Q: The target is an SCP domain-containing protein from Caenorhabditis.

Target sequence: MYFGIALLLSVFQLVVHAQFRANTQQFIVDIHNTFRSKVAKGTYVAQGITKPAGSNILKMKWDSTLAASAQAYVNTCPSVHSNTPGVGESIYTRGTTLPIAGLDVYGGAAAVAWEQEFQRFGWASNIFTMANAYPTDTTTAHATQMAWATTGLVGCGVKNCGPDPQQPIYNRAMVVCHYKSLGNILNQQIYKSGATCSECPAGTSCEAATGLCA

Starting nanobody, numbered sequentially: EVQLLESGGGEVQPGGSLRLSCAASGFTFSNYLMSWYRQAPGKQREWVSYITSDGLTNYAESVKGRFTISRDNAKNTLYLQMSSLRAEDTAVYYCAKMGFGGVPDNSPDGIEVWGQGTLVTVKP

Here is the predicted structure of the unmutated complex.
């Protein structure tokens, strides 16, 4: 009994820690909630179209379990999605010919780049369809996950993935974010349009300053 | 035509302060993330700070707590308030505009437009 427990404890002492510092974790959350607040208040504009106010948009919080799972996945320097059941996933890769000197900068970089998909490609429908995801060079699917009203949790990891195997002069920094409840469910609403906070989920109430259900 | 015009550089003693300004024209300033970069003599141009269109800020570790980026969208002006200046802050400071879909990082790659630069010299 004691030797088995001691051996298992020594094996499980290697815990994947989030690479993002606490202030970067908060910055990632702030980018999400600033964007979600604009949608909730009906002030978000993409390509000249103002999106209607949202009635049910949750305020996102950082989740350390999601951050650990995202960090574990990004440590593999992936080229595909993990397909983790019940978890939304966004992957960001930055290639540069310069050395990767620090990783925290990429948390904000990823979140801003994802939200700006709506600015580049527009936001026509409040129903998520394959048109949001494909073709991949015009995807808005990261932005729709950021906007997904019922997603209340986010956690992210970051990795210096070193030289790109196919173009080795480029060094790669990668970010993975995991989301719960998962968004981007085919043929479902991204958010409910209606008076701000008028349909906050049970157990939440309106945060008047942001228009988010918290 | 997009133009970015920096000002406010100069000489300062260690521990001193300067405020840089960047006047922007030729685009809808309030829609864009804006950034500061710097280039010390003999070194690569490096990222200093950015501010989103919504006013969220991020900083390089070397300047956190000493530099403050801000913007005035009504005046189309980007600012960098520098305090507790050190000799290693000596550089030409550049205002930079990223296009949509690009975000500044440690690399100057992907910057759409640069300003002319303003020299900051912190005496040894």

A: All structures and binding outcomes here are computational predictions, not measurements.

Q: What does G101S+S107N do to the binder?

A: Binder Gly101 grazes target Ala113, Gln116 and Arg120, while binder Ser107 hydrogen-bonds to target Thr96. The pair brings a large predicted loss. The design cannot be placed reliably, so contacts offer no explanation.

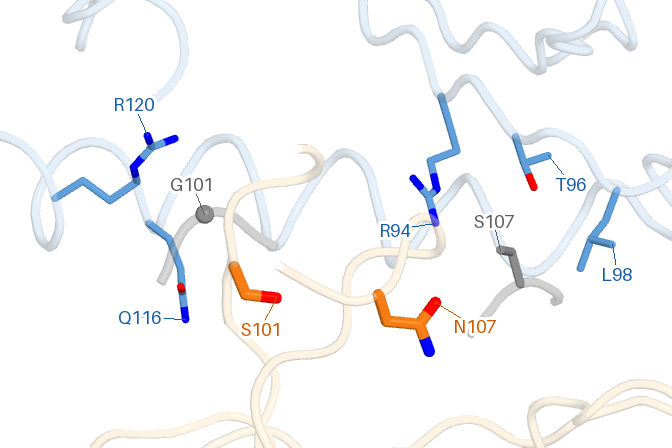
G101S+S107N is overlaid on the earlier pose near target Arg94, Thr96 and Arg120, with old side chains gray, new ones orange and target residues blue. Dashes in these pictures mark polar contacts in a single prediction; only those that persist from model to model count as bonds in the text.

Q: And S107D?

A: This again replaces the serine bonded to target Thr96. The modelled interaction gets much stronger, making this the current lead. Binder Asp107 keeps that bond, touches target Leu98, and adds a salt bridge and backbone hydrogen bond to target Arg94. Pairing opposite charges probably explains the gain.

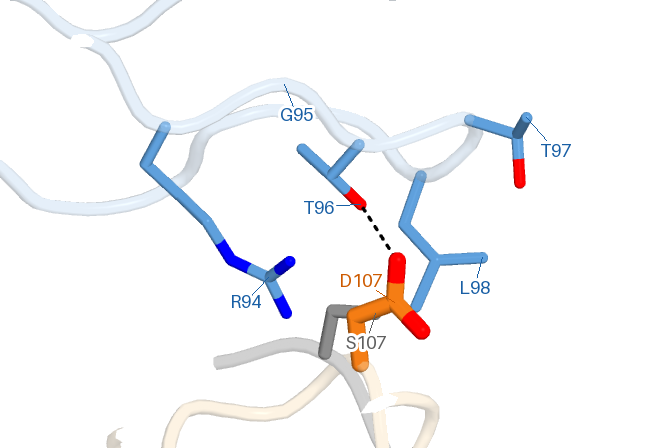
S107D is shown with target Arg94, Thr96 and Leu98.

Q: What about G102P+E112P?

A: Binder Gly102 brushes target Gln116, and binder Glu112 has no stable partner. The changes are expected to reduce affinity sharply. Neither proline holds a contact, the binder shifts, and its Asp107 loses hydrogen bonds to target Arg94 and Thr96. Proline's rigidity may distort the CDR3 loop.

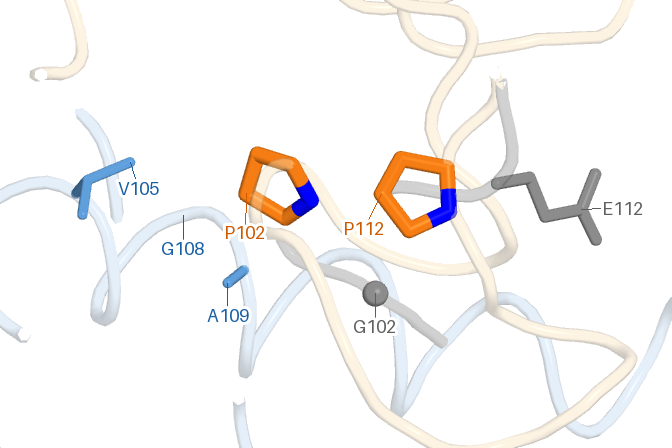
G102P+E112P appears near target Val105, Gly108 and Ala109, with the old binder overlaid on the new pose.

Q: How does M98D fare?

A: Binder Met98 makes no lasting target contact. The predicted loss is large, and no reliable pose emerges. Perhaps methionine supports CDR3 from within, where a charge would be poorly tolerated.

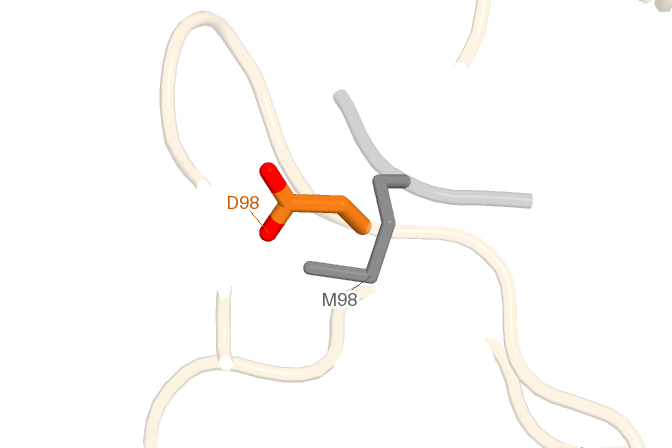
M98D is shown with no target residue close enough to draw.

Q: What happens with T57A+F100Y+N106D?

A: Binder Thr57 and Asn106 graze target Phe27 and Leu98 respectively, while binder Phe100 rests against target Gln119 and Arg120. The modelled interaction gets much weaker. Yet binder Tyr100 keeps those partners and hydrogen-bonds to the Gln119 backbone, and binder Asp106 bonds to target Tyr106. These contacts do not explain the loss.

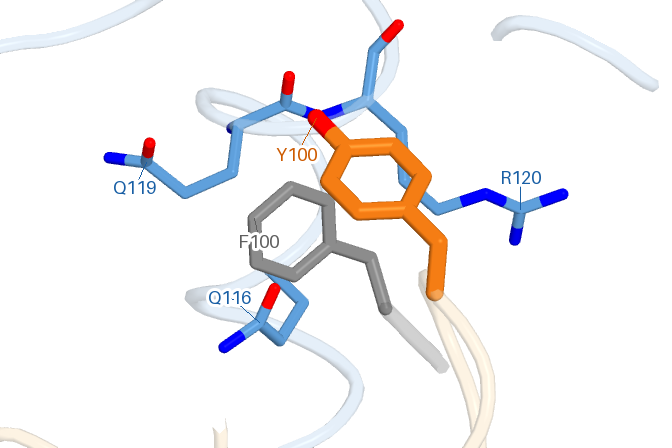
F100Y is shown with target Gln116, Gln119 and Arg120.

Q: And T57A+N58L?

A: Binder Asn58 lies against target Phe27, which binder Thr57 only skims. Predicted affinity is essentially unchanged, so the current lead stays. Both replacements meet Phe27 as before, and binder Tyr50 adds contacts without evident benefit.

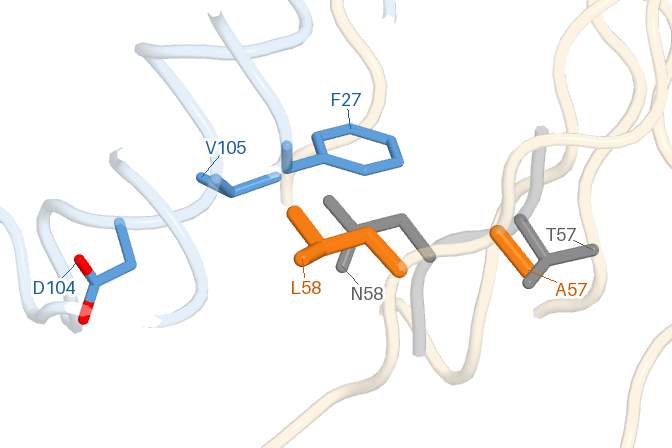
T57A+N58L is shown with target Phe27, Asp104 and Val105.

Q: What about N58L alone?

A: This replaces just the asparagine against target Phe27, and the result is a predicted loss. Leucine keeps that contact and CDR3 gains others, leaving the cause unclear. By comparison, T57A seems to offset the cost in the previous design.

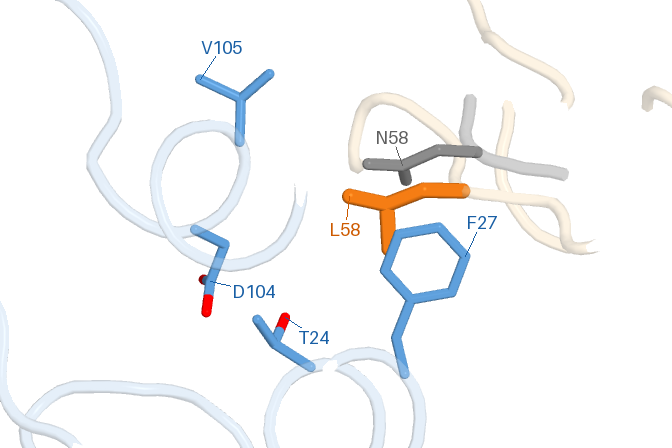
N58L is shown with target Thr24, Phe27, Asp104 and Val105.

Q: What does Y50M+N58T do?

A: Binder Tyr50 and Asn58 both lean on target Phe27. The pair is expected to enhance affinity and joins S107D in the current lead. In a different pose, both replacements still meet Phe27, and binder Met50 also reaches target Val105. Flexible methionine may suit this hydrophobic patch, though neither change is isolated.

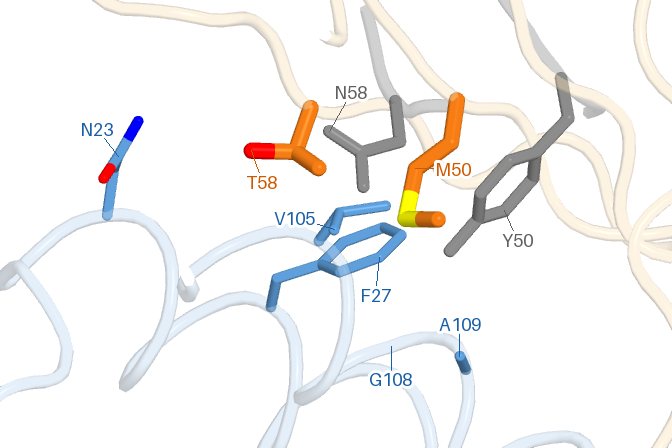
Y50M+N58T is shown with target Asn23, Phe27 and Val105.

Q: How about T58L+F100W+G110L?

A: Binder Thr58 touches target Phe27, binder Phe100 now meets target Gln116 and Arg120, and binder Gly110's backbone bonds to target Arg94. The result is a predicted gain, and all three enter the current lead.

With a shift in pose, binder Leu58 spans target Asn23, Thr24, Phe27 and Asp104, and binder Trp100 rests on Gln116. Binder Leu110 nestles against target Arg94, Val105 and Tyr106, pairing backbones with target Gly95. Backbone hydrogen bonds also form from binder Gly101 to target Arg120, and from binder Asp107 and Asp109 to Arg94. Fuller hydrophobic packing may help, but the credit cannot be divided.

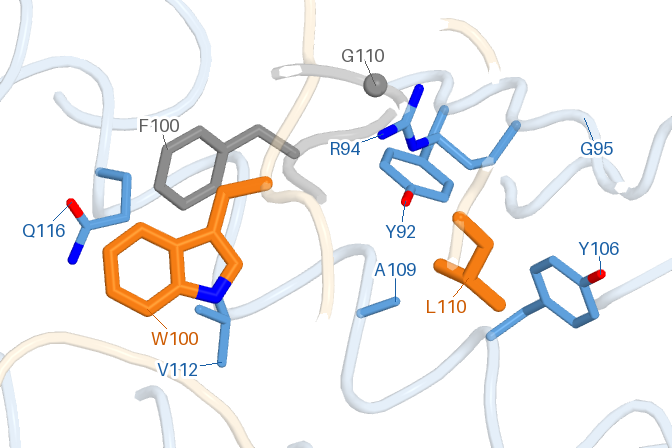
F100W+G110L is shown with target Arg94, Gly95, Tyr106 and Gln116.

Q: And M50Y+E112P?

A: Binder Met50 sits against target Phe27 and Val105, while binder Glu112 lacks a regular partner. The modelled interaction weakens greatly. Tyrosine adds hydrogen bonds to the target backbone at Val105 and Gly108, and proline grazes target Arg94. However, the binder shifts and loses its Gly101 and Asp107 backbone bonds, which may outweigh those additions.

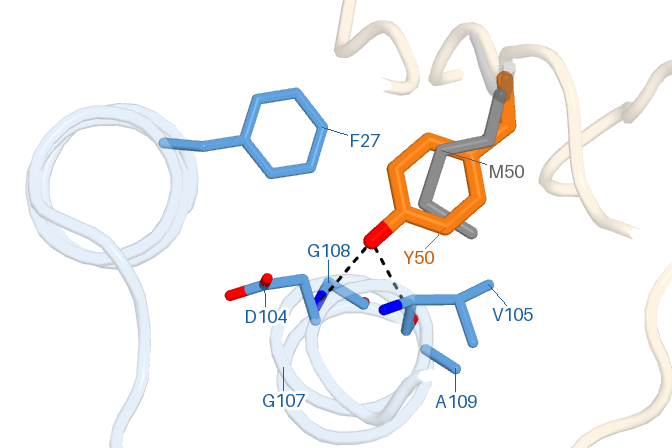
M50Y is shown with target Phe27, Val105 and Gly108.

Q: What comes of L33V+L110Q?

A: Binder Leu33 touches target Ala109 and Val112, and binder Leu110 engages target Arg94, Gly95, Val105 and Tyr106. A large predicted loss follows. The pose moves, valine reaches only Val112, and glutamine makes just a backbone bond to Arg94. Binder Gly101, Asp107 and Asp109 lose their backbone bonds. Shorter or more polar side chains probably fill these nonpolar sites less well.

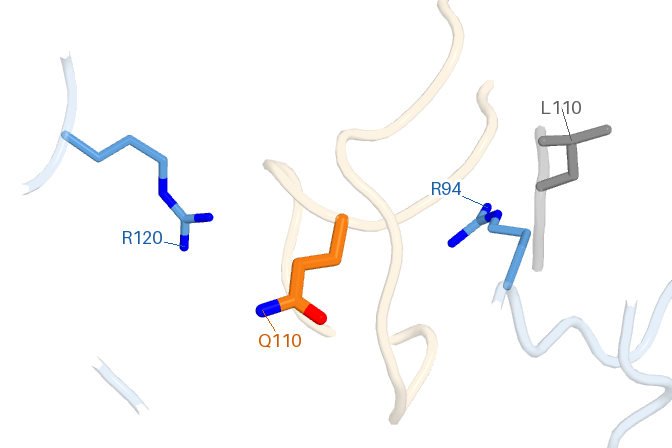
L110Q appears with target Arg94 and Arg120, the old binder overlaid on the new pose.

Q: What about L110G+I111K?

A: This removes the same leucine, along with binder Ile111, which has no persistent target contact. Predicted affinity holds about level, and the current lead stays. Neither replacement engages the target, but binder Glu112 gains a salt bridge to target Arg94, possibly compensating for the lost contacts.

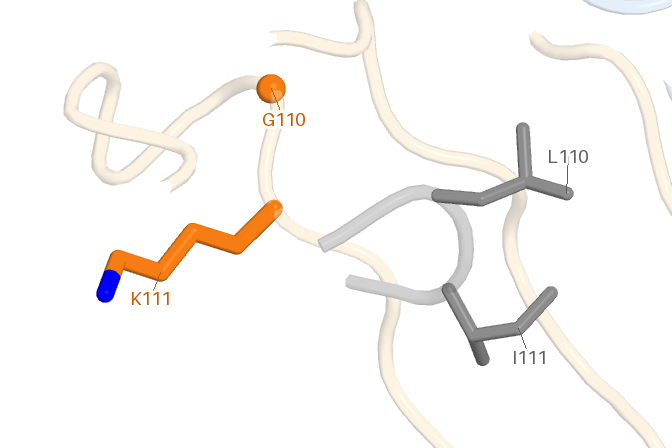
L110G+I111K appears with the old binder overlaid on the new pose and no target residue close enough to draw.

Q: How does M50L+L58F+P108Y fare?

A: Binder Met50 contacts target Phe27 and Val105, binder Leu58 covers the patch around Phe27, and binder Pro108 meets target Tyr170. The design is expected to reduce affinity substantially. Leucine misses Val105, phenylalanine keeps the same partners, and tyrosine adds target Arg94, Gly95 and Gln167. Lost backbone bonds at binder Gly101 and Asp107 may contribute, but no single change can be blamed.

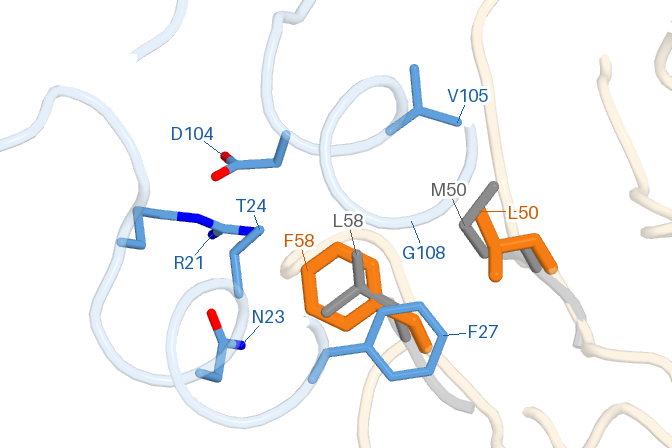
M50L+L58F is shown with target Asn23, Thr24, Phe27, Asp104 and Val105.

Q: And T57A alone?

A: Binder Thr57 lightly touches target Phe27. The modelled interaction is about the same, so the change is not kept. Alanine brushes Phe27 too, suggesting that threonine's hydroxyl matters little.

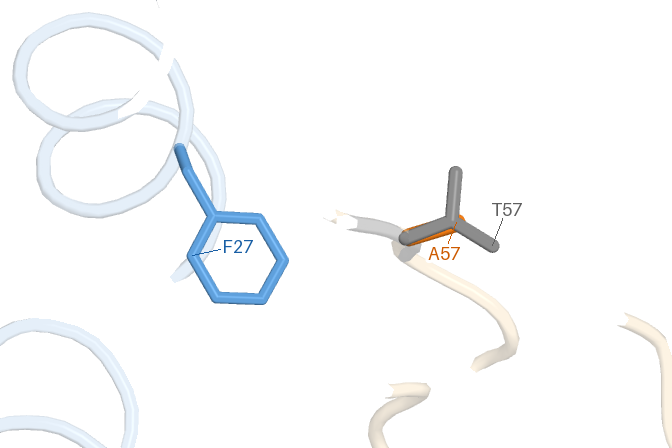
T57A is shown with target Phe27.

Q: What does G101Q+D109L do?

A: Binder Gly101's backbone bonds to target Arg120. Binder Asp109 hydrogen-bonds to target Arg94 and Thr97 and touches target Thr96 and Tyr170. The outcome is a predicted loss. Glutamine merely grazes Arg120, while leucine keeps the Arg94 bond and meets target Tyr92 but gives up the other partners. Fewer polar links are a plausible cause.

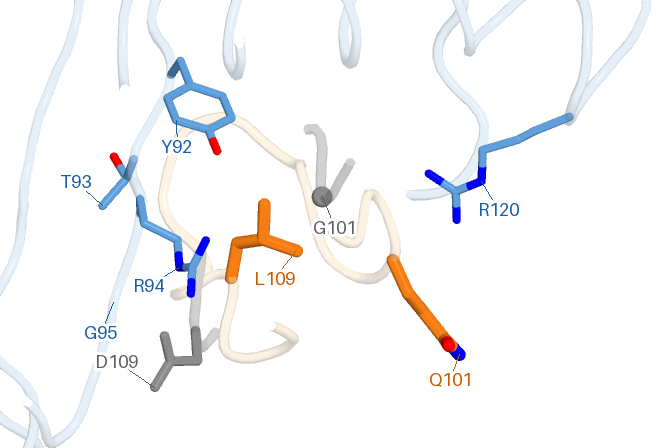
G101Q+D109L appears with target Tyr92, Arg94 and Arg120, the old binder overlaid on the new pose.

Q: Which design is best overall?

A: The one carrying Y50M+N58L+F100W+S107D+G110L, a large predicted gain over the start with a confidently modelled interface.

Final sequence: EVQLLESGGGEVQPGGSLRLSCAASGFTFSNYLMSWYRQAPGKQREWVSMITSDGLTLYAESVKGRFTISRDNAKNTLYLQMSSLRAEDTAVYYCAKMGWGGVPDNDPDLIEVWGQGTLVTVKP

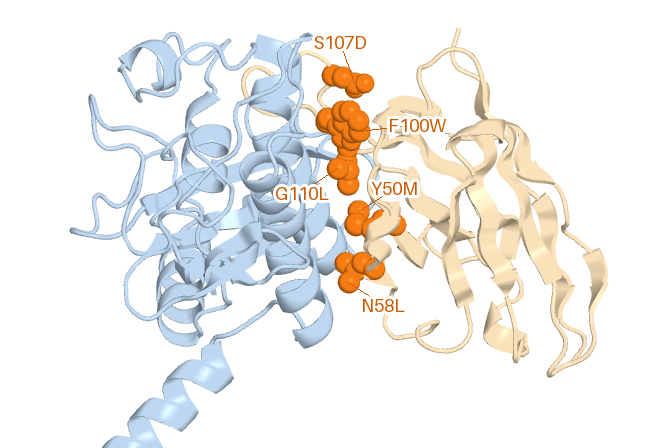
The final complex has the target in pale blue, the binder in pale orange and the changed side chains as orange spheres.

Q: What does this target want from a binder?

A: The predictions favor hydrophobic cover around target Phe27 and Val105, supplied by binder Trp47, Met50, Leu56 and Leu58, although leucine at 58 depends on context. Binder Leu33 covers target Ala109 and Val112, while acidic binder Asp54 and Glu61 pair with target Lys38 and Arg21.

In CDR3, they favor engaging target Arg94. Aspartate at binder position 107 gives the clearest single predicted gain, though its salt bridge is absent from the final pose. There, binder Asp107 and Asp109 hold Arg94 through their backbones, and Leu110 adds packing that appears replaceable.

The predictions disfavor aspartate at binder position 98. They also disfavor combinations that add CDR3 prolines, enlarge Gly101, replace Met50, or shorten Leu33 while making position 110 polar. Extra contacts alone do not ensure a stronger modelled interaction.